# Shaping a minibinder against UPF0125 protein DD979_07545

The surface this binder covers on UPF0125 protein DD979_07545 is a patch of beta strands and neighboring loops, where small, aromatic and charged side chains lie close together. The 76-residue minibinder lays its third helix across the strands, while its first two helices and its tail meet an adjoining loop.

Target sequence: MTPVLVEVAYALAEKQRIYLLEVEPGTTAREAAMRAPIQGDFPHVDVAGSDLGVFGKAVRDDHILREGDRVEIYRALIADPKQVRKQRAAAGKPKKRVKRSR

Starting binder: SNYSKYPLKVTFEGKTYYVTDIEEAEKLLKKWLASDDRKERRRIAREAGFPDEVVVLFYLIMLALGIGNIPPKELQ

Co-folded model of the target and the binder:
């Protein structure tokens, strides 16, 4: 069984890493992301809960990797400070929770 | 914390790469993302003065910070 060479990339503004892995044919994007030794460099990252992409396009967890694919682990979109000020201002109806029983 | 004057800064293989203008990074990434071919992506990155690895790291940083007018990641 010939191994498949893939990369896994993760980045924060202050620290970035790309890991080279040899995986079995049929390995999924999620499996590769979970196998990369990311916790050693980023102790608090939630890889299992992160969205994944390949070549800048989101992929499902079960996306089968090909030779030379680079899995991108995305941090949540809400990390931008400007994001906070208007997290899609329309994101929710926070006040739907009515507590007026008195 | 304060971000620096260089919103995108990456060190790769001992060399530091900067982008100071988000519009410039956005233009690069839109062209880079539109390509479906690894060789073409490497060529686009090189024309801009960056290794392909640096371009993907710029992209990931921009997504993490929610900056730039690049497409949101969507399931295809």
């Amino acid at each position: 069984m010939t191994p498949v060479l893939v990369e896994v990339a993760y980045a924060l503004a202050e620290k970035q890493r790309i890991y080279l892995l040899e995986v079995e044919p049929g390995t999924t994007a999620r499996e590769a992301a979970m196998r990369a030794p990311i916790q050693g460099d980023f102790p608090h990252v939630d890889v299992a809960g992160s969205d994944l992409g390949v070549f800048g396009k989101a992929v499902r967890d079960d996306h089968i990797l090909r030779e030379g694919d680079r899995v991108e682990i995305y941090r949540a979109l809400i990390a931008d400070p400007k994001q906070v000020r208007k997290q899609r201002a329309a994101a929710g109806k926070p006040k739907k929770r009515v507590k007026r029983s008195r | 914390s304060n971000y620096s004057k260089y919103p995108l800064k990456v060190t790769f293989e001992g060399k530091t790469y900067y982008v100071t203008d988000i519009e410039e990074a956005e233009k690069l990434l839109k062209k880079w993302l539109a390509s479906d071919d690894r060789k073409e992506r490497r060529r686009i990155a090189r024309e801009a003065g960056f290794p392909d690895e640096v371009v993907v790291l710029f992209y990931l940083i921009m997504l993490a910070l929610g900056i730039g007018n690049i497409p949101p990641k969507e399931l295809q």

The structures here are computed, so every effect on binding is a prediction rather than a measurement. Each design is made from, and compared with, the best so far, called the working design. Residues belong to the binder unless marked as the target's.

## 1. What does threonine in place of Glu53 do?

Prediction: The design scores below the starting binder. On helix 3, Glu53 rests against target Ile18, near the like-charged target Glu7. Threonine keeps the packing and removes that repulsion, but Val10 loses touch with target Gln16. The contacts do not clearly explain the decline.

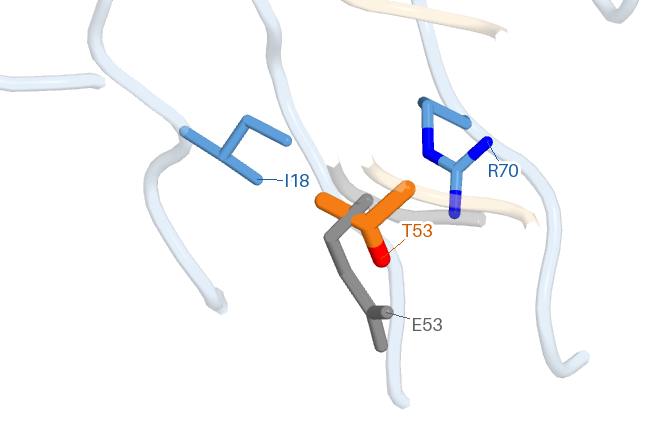
Threonine (orange) in place of Glu53 (gray), with target Ile18 and Arg70 in blue. The close-ups each come from a single predicted structure, whose polar contacts are dashed; some don't hold up in repeat predictions, and the text doesn't count them.

## 2. How does threonine in place of Val56 fare?

Prediction: It is favored by the calculation and becomes the working design. Valine on helix 3 lies against target Arg70 and Glu72. Threonine is similar in size but, in a shifted pose, hydrogen-bonds to the arginine. Its hydroxyl probably suits this charged neighborhood.

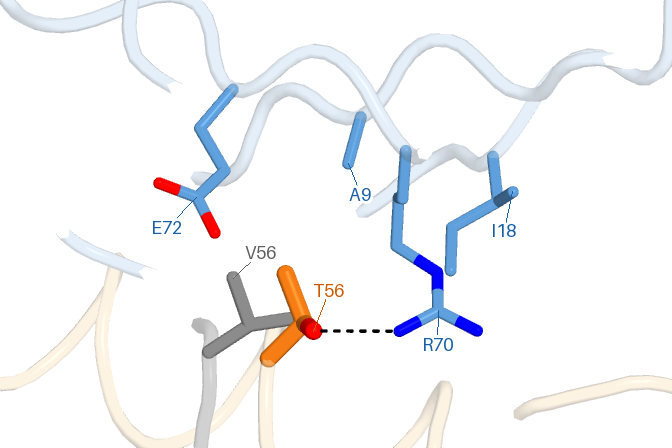
Threonine in place of Val56, with target Ala9, Ile18, Arg70 and Glu72.

## 3. What about valine in place of Leu57 and tyrosine in place of Leu65?

Prediction: The pair is predicted to bind more weakly. Both sit on helix 3. Leu57 spans target Gln16 and Ile18, whereas valine reaches only the glutamine. As the pose shifts, tyrosine adds a hydrogen bond to target Ala13's backbone and touches target Ile78. The lost packing may outweigh these gains, though neither substitution is tested alone.

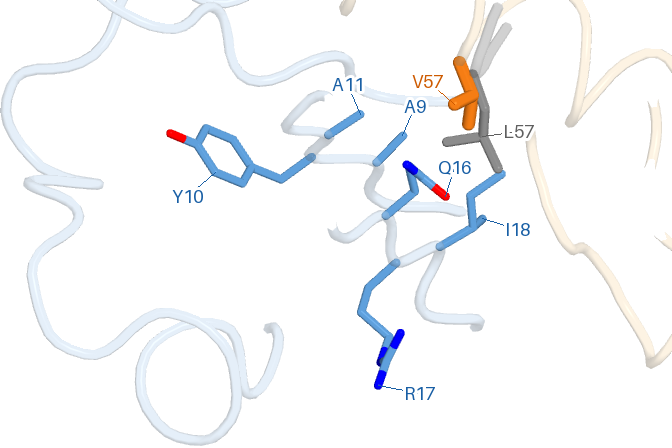
Valine in place of Leu57, near target Gln16 and Ile18.

## 4. What follows from tyrosine in place of Asp52?

Prediction: The design scores far below the working design. Asp52, on helix 3, forms a salt bridge with target Arg70. Tyrosine touches and hydrogen-bonds to that arginine, but a bulky neutral ring appears to be a poor replacement for a compact negative charge.

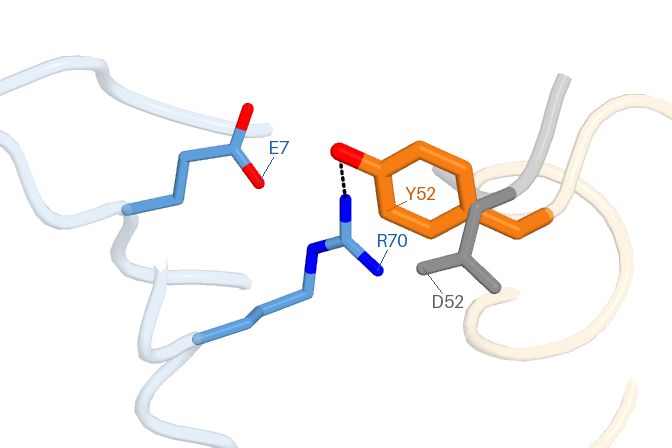
Tyrosine in place of Asp52, with target Glu7 and Arg70.

## 5. What happens with isoleucine in place of Ala64?

Prediction: The result is about level, so alanine stays. From helix 3, it only grazes target Ala11 and Arg75. Isoleucine settles against target Leu12 and Arg75, suggesting there is room here but little reward for filling it.

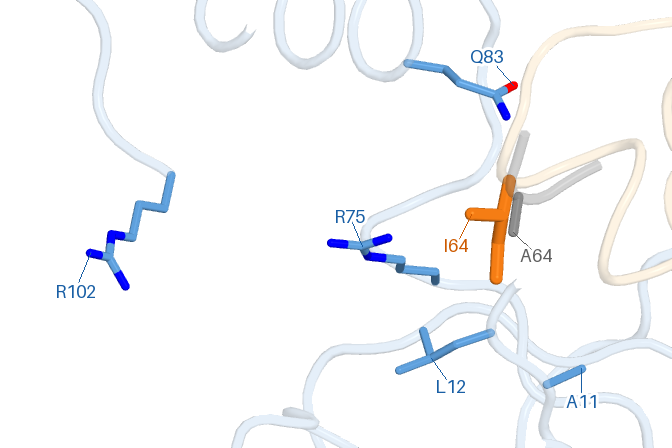
Isoleucine in place of Ala64, near target Ala11, Leu12 and Arg75.

## 6. How do isoleucine in place of Tyr3 and arginine in place of Leu60 fare?

Prediction: They are strongly disfavored, and no reliable binding pose emerges. Loop residue Tyr3 only brushes target Glu14, but Leu60 on helix 3 nestles among target Ala9, Tyr10, Ala11, Glu72 and Tyr74. Forcing a long, charged side chain into that largely nonpolar site is the likelier cause, though it is not isolated.

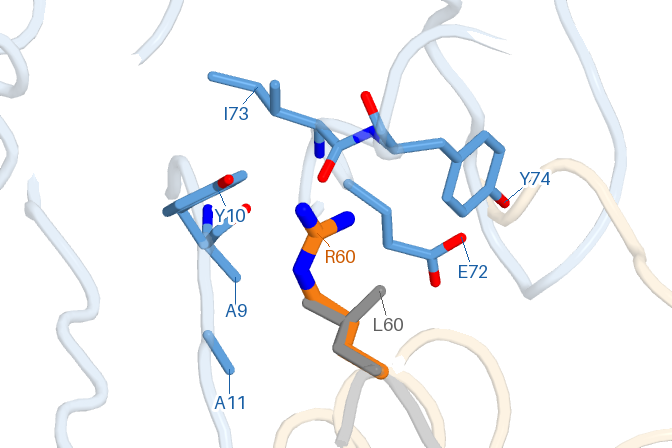
Arginine in place of Leu60, laid onto the earlier pose, near target Ala9, Tyr10, Ala11 and Tyr74.

## 7. What do glutamate in place of Tyr3 and methionine in place of Arg38 do?

Prediction: They roughly tie with the working design and are not kept. Glu3 finds no lasting partner. On helix 2, methionine retains Arg38's contact with target Phe55 but gives up a salt bridge to target Asp69 and a hydrogen bond to target Glu67's backbone. Those polar links seem dispensable here.

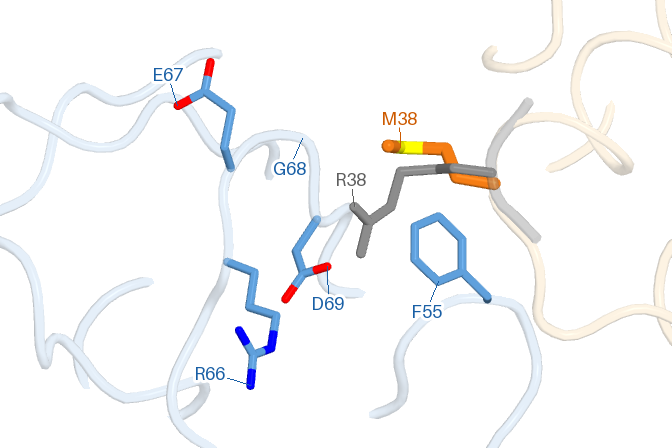
Methionine in place of Arg38, near target Phe55, Glu67, Gly68 and Asp69.

## 8. What about phenylalanine in place of Leu57 and valine in place of Leu60?

Prediction: This design is predicted to bind much more weakly. Phenylalanine adds contacts with target Ala11 and Arg17, while valine loses target Ala9, Glu72 and Tyr74. The binder shifts, and Ile61 and Leu65 lose contacts too. Together, the substitutions probably spoil the fit of helix 3.

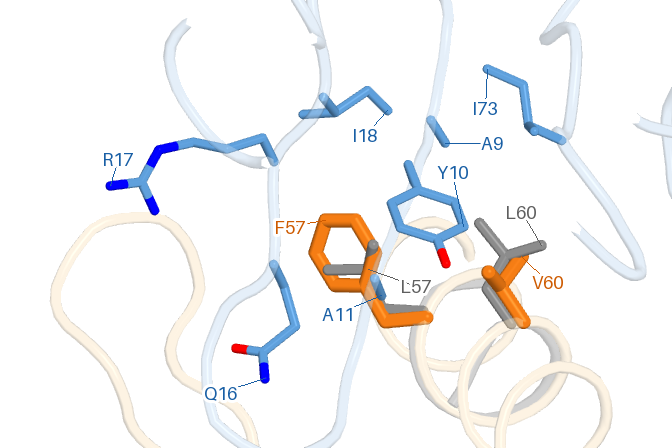
Phenylalanine in place of Leu57 and valine in place of Leu60, near target Ala11, Gln16 and Ile18, with the old binder laid onto the new pose.

## 9. What comes of glutamate in place of Asp52 and isoleucine in place of Ala64?

Prediction: The calculation disfavors the pair. In a shifted pose, isoleucine meets target Tyr10, Leu12 and Ala76, while glutamate only skims target Arg70, losing the salt bridge. Since isoleucine alone is neutral, suspicion falls on glutamate, which has aspartate's charge but is one carbon longer.

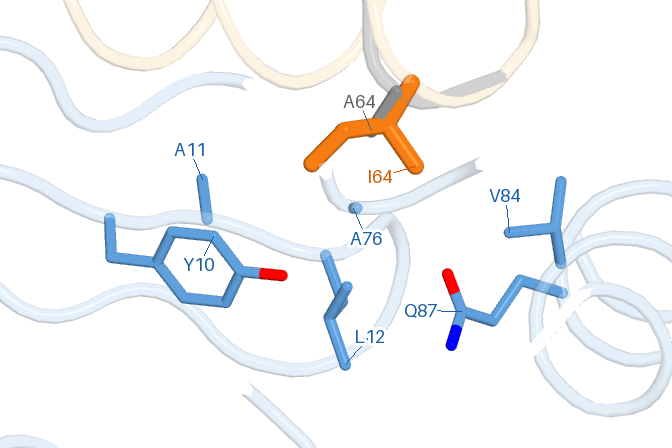
Isoleucine in place of Ala64, near target Tyr10, Leu12 and Ala76, with the old binder laid onto the new pose.

## 10. How do arginine in place of Ala64 and serine in place of Asn69 compare?

Prediction: Little changes, and neither is kept. The pose moves and arginine reaches target Leu12 and Ile78, while loop position 69 has no steady partner before or after. Again, extra packing at 64 brings no evident benefit.

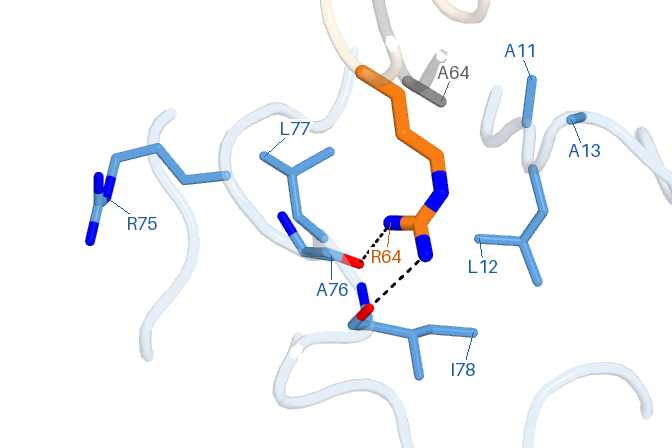
Arginine in place of Ala64, near target Leu12, Arg75 and Ile78.

## 11. What happens with valine in place of Tyr3 and serine in place of Val10?

Prediction: The design is about even with the working design, which stands. Position 3 loses its faint touch on target Glu14. On strand 1, serine trades Val10's packing against target Gln16 for a hydrogen bond, apparently a fair exchange.

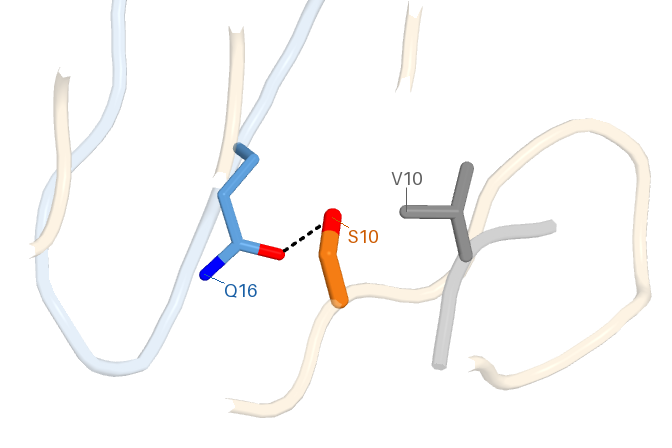
Serine in place of Val10, with target Gln16.

## 12. What about serine in place of Thr11 and histidine in place of Glu53?

Prediction: The calculation has no clear preference, so neither is adopted. Position 11, on strand 1, grazes target Gln16 either way. Histidine keeps Glu53's packing and replaces its salt bridge to target Arg70 with hydrogen bonds to target Glu7 and Arg70, which may compensate.

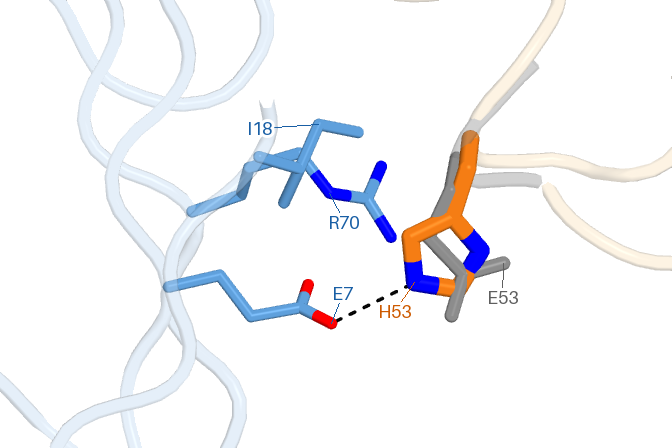
Histidine in place of Glu53, with target Glu7, Ile18 and Arg70.

## 13. What do isoleucine in place of Arg41 and tyrosine in place of Ile61 do?

Prediction: The pair scores far below the working design and cannot be placed confidently on the target. Arg41, on helix 2, normally touches target Phe55 and hydrogen-bonds to its backbone. Ile61, on helix 3, fits against target Ala13 and Gln16. Losing that bond, crowding from tyrosine, or both could be responsible.

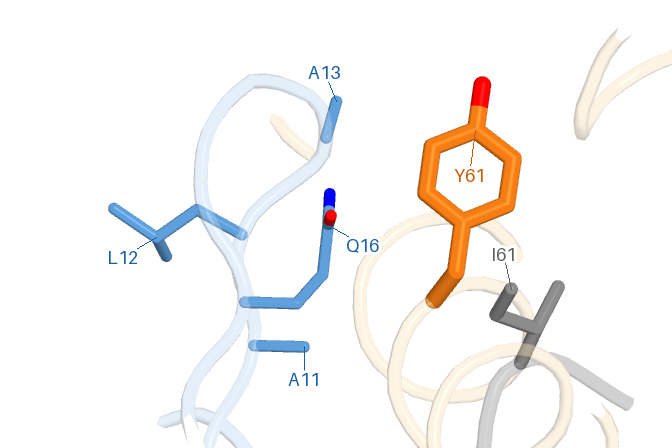
Tyrosine in place of Ile61, with target Ala11, Leu12, Ala13 and Gln16.

## 14. How do arginine in place of Lys31 and phenylalanine in place of Tyr59 fare?

Prediction: The design is predicted to bind more tightly, and both are carried forward. Position 31, on helix 1, makes no steady target contact. On helix 3, phenylalanine loses tyrosine's hydrogen bond to target Gly56's backbone but lies against target Gly56, Glu72 and Tyr74. In the tail, Lys73 gains backbone hydrogen bonds with target Gly56 and Ala58. Removing the hydroxyl may let ring and tail settle, although Arg31 could contribute.

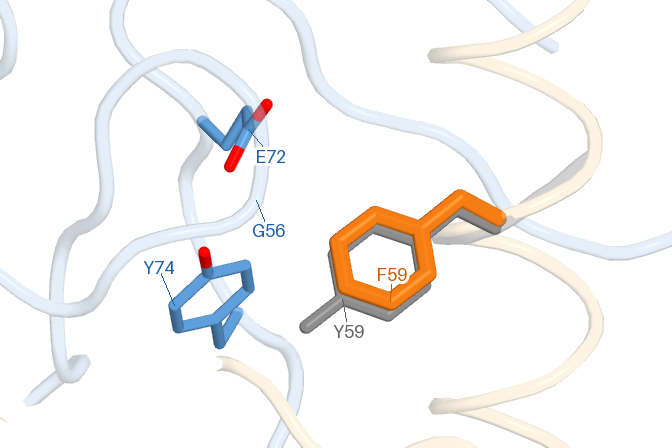
Phenylalanine in place of Tyr59, near target Gly56, Glu72 and Tyr74, with the old binder laid onto the new pose.

## 15. What does aspartate in place of Leu65 do?

Prediction: It scores about the same and is set aside. Leucine scarcely reaches target Ala13, whereas aspartate forms a salt bridge with target Arg75. However, the pose shifts and Lys73 loses its backbone hydrogen bonds, possibly canceling the gain.

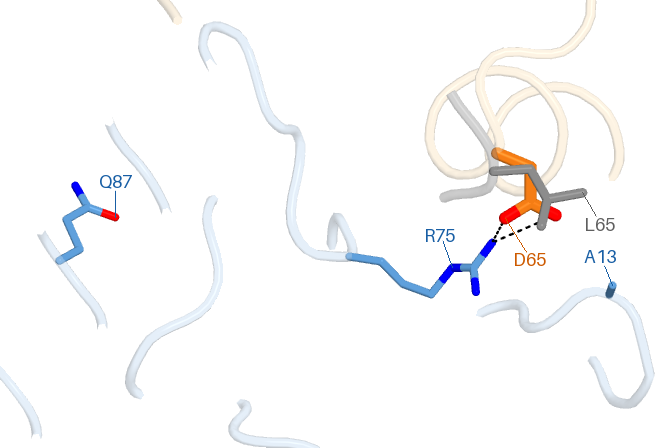
Aspartate in place of Leu65, with target Ala13, Arg75 and Gln87.

## 16. What about aspartate in place of Leu65 with lysine in place of Pro71?

Prediction: The pair scores above the working design and replaces it. The salt bridge to target Arg75 forms again, now without the loss of Lys73's bonds, and Ile61 gains contact with target Ala11. Comparison with design 15 points to Lys71, although neither residue at this loop position steadily touches the target. Removing proline may free the tail to adjust.

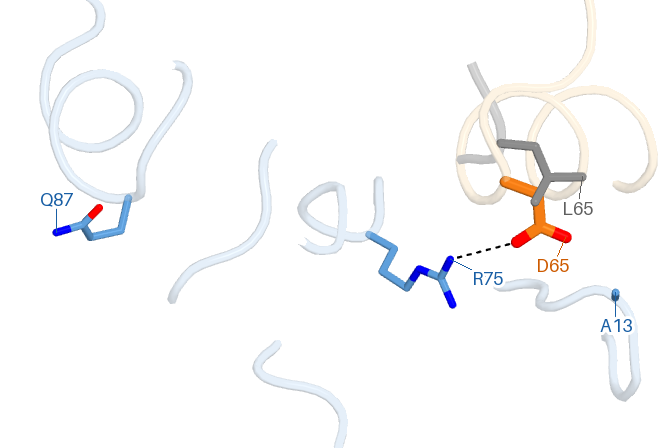
Aspartate in place of Leu65, alongside target Ala13, Arg75 and Gln87.

## 17. How does valine in place of Ile70 compare?

Prediction: The outcome is essentially unchanged, and isoleucine stays. Neither side chain holds a target contact from this loop. Arg38 loses its hydrogen bond to target Glu67's backbone at no apparent cost, echoing design 7.

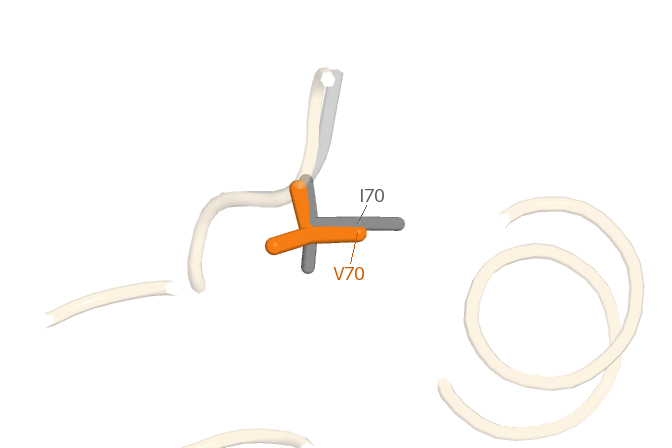
Valine in place of Ile70, with no target residue close enough to draw.

## 18. What follows from leucine in place of Phe12 and methionine in place of Leu63?

Prediction: The design is disfavored by the calculation. On strand 1, leucine meets target Ile18 more fully than phenylalanine does, and on helix 3, methionine keeps the contact with target Tyr74. These local contacts do not explain the drop. It may be indirect, since Lys9 loses a backbone hydrogen bond to target Gln16 and Glu53 loses packing against target Arg70.

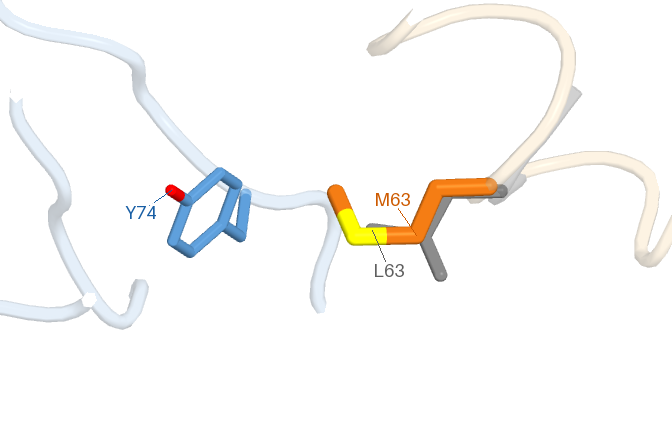
Methionine in place of Leu63, near target Tyr74, with the old binder laid onto the new pose.

## 19. What happens with tyrosine in place of Thr56 and alanine in place of Leu57?

Prediction: Far weaker binding is predicted, with no dependable pose. Tyrosine puts a large ring where threonine hydrogen-bonds to target Arg70, and alanine is probably too short to span target Gln16 and Ile18 as leucine does. Either could unseat helix 3.

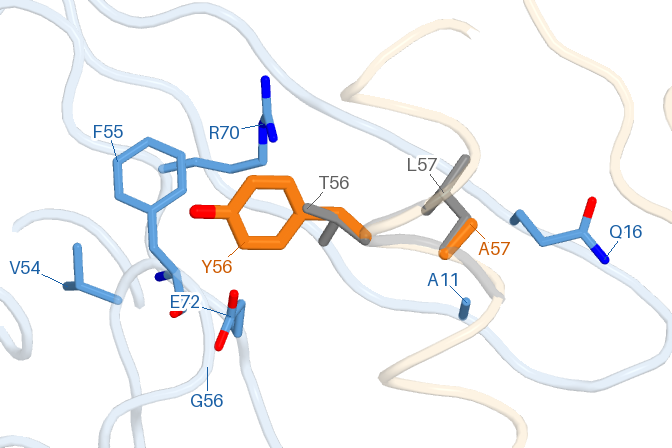
Tyrosine in place of Thr56 and alanine in place of Leu57, laid onto the earlier pose, near target Gln16, Arg70 and Glu72.

## What this target wants from a binder

Design 16 is the overall best and is predicted to bind far more tightly than the start. It carries the new residues Arg31, Thr56, Phe59, Asp65 and Lys71.

Final sequence: SNYSKYPLKVTFEGKTYYVTDIEEAEKLLKRWLASDDRKERRRIAREAGFPDEVVTLFFLIMLADGIGNIKPKELQ

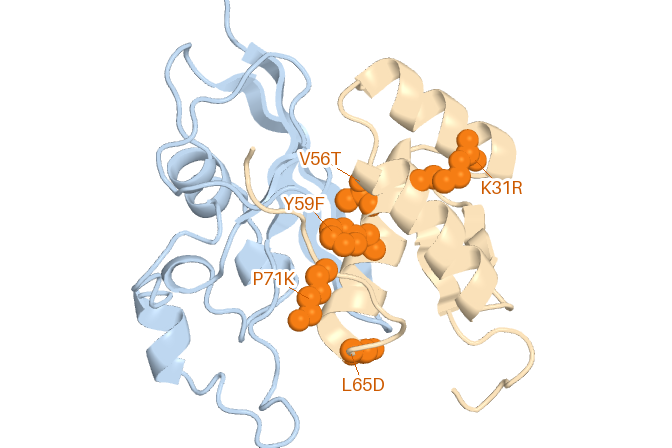
The final complex, with the target pale blue, the binder pale orange and side chains that differ from the start as orange spheres.

The predictions favor an interface carried by helix 3, with a hydrophobic center. Leu57, Leu60 and Ile61 cover the target around its Ala11, Gln16 and Ile18, while Phe59 and Leu63 meet target Tyr74. Medium aliphatic side chains look best at 57, 60 and 61, though that evidence comes from paired substitutions.

Around this center, they favor short polar side chains: Asp52 and Thr56 for target Arg70, and Asp65 for target Arg75 when Lys71 accompanies it and the tail keeps its backbone hydrogen bonds. Position 53 accepts glutamate or histidine, and positions 3, 10, 11, 38, 64, 69 and 70 tolerate some change without benefit.

The calculations argue against a longer or aromatic side chain at 52 and against threonine at 53. Less directly, they also caution against a large ring at 56, removing Arg41, and shrinking, enlarging or charging the aliphatic center.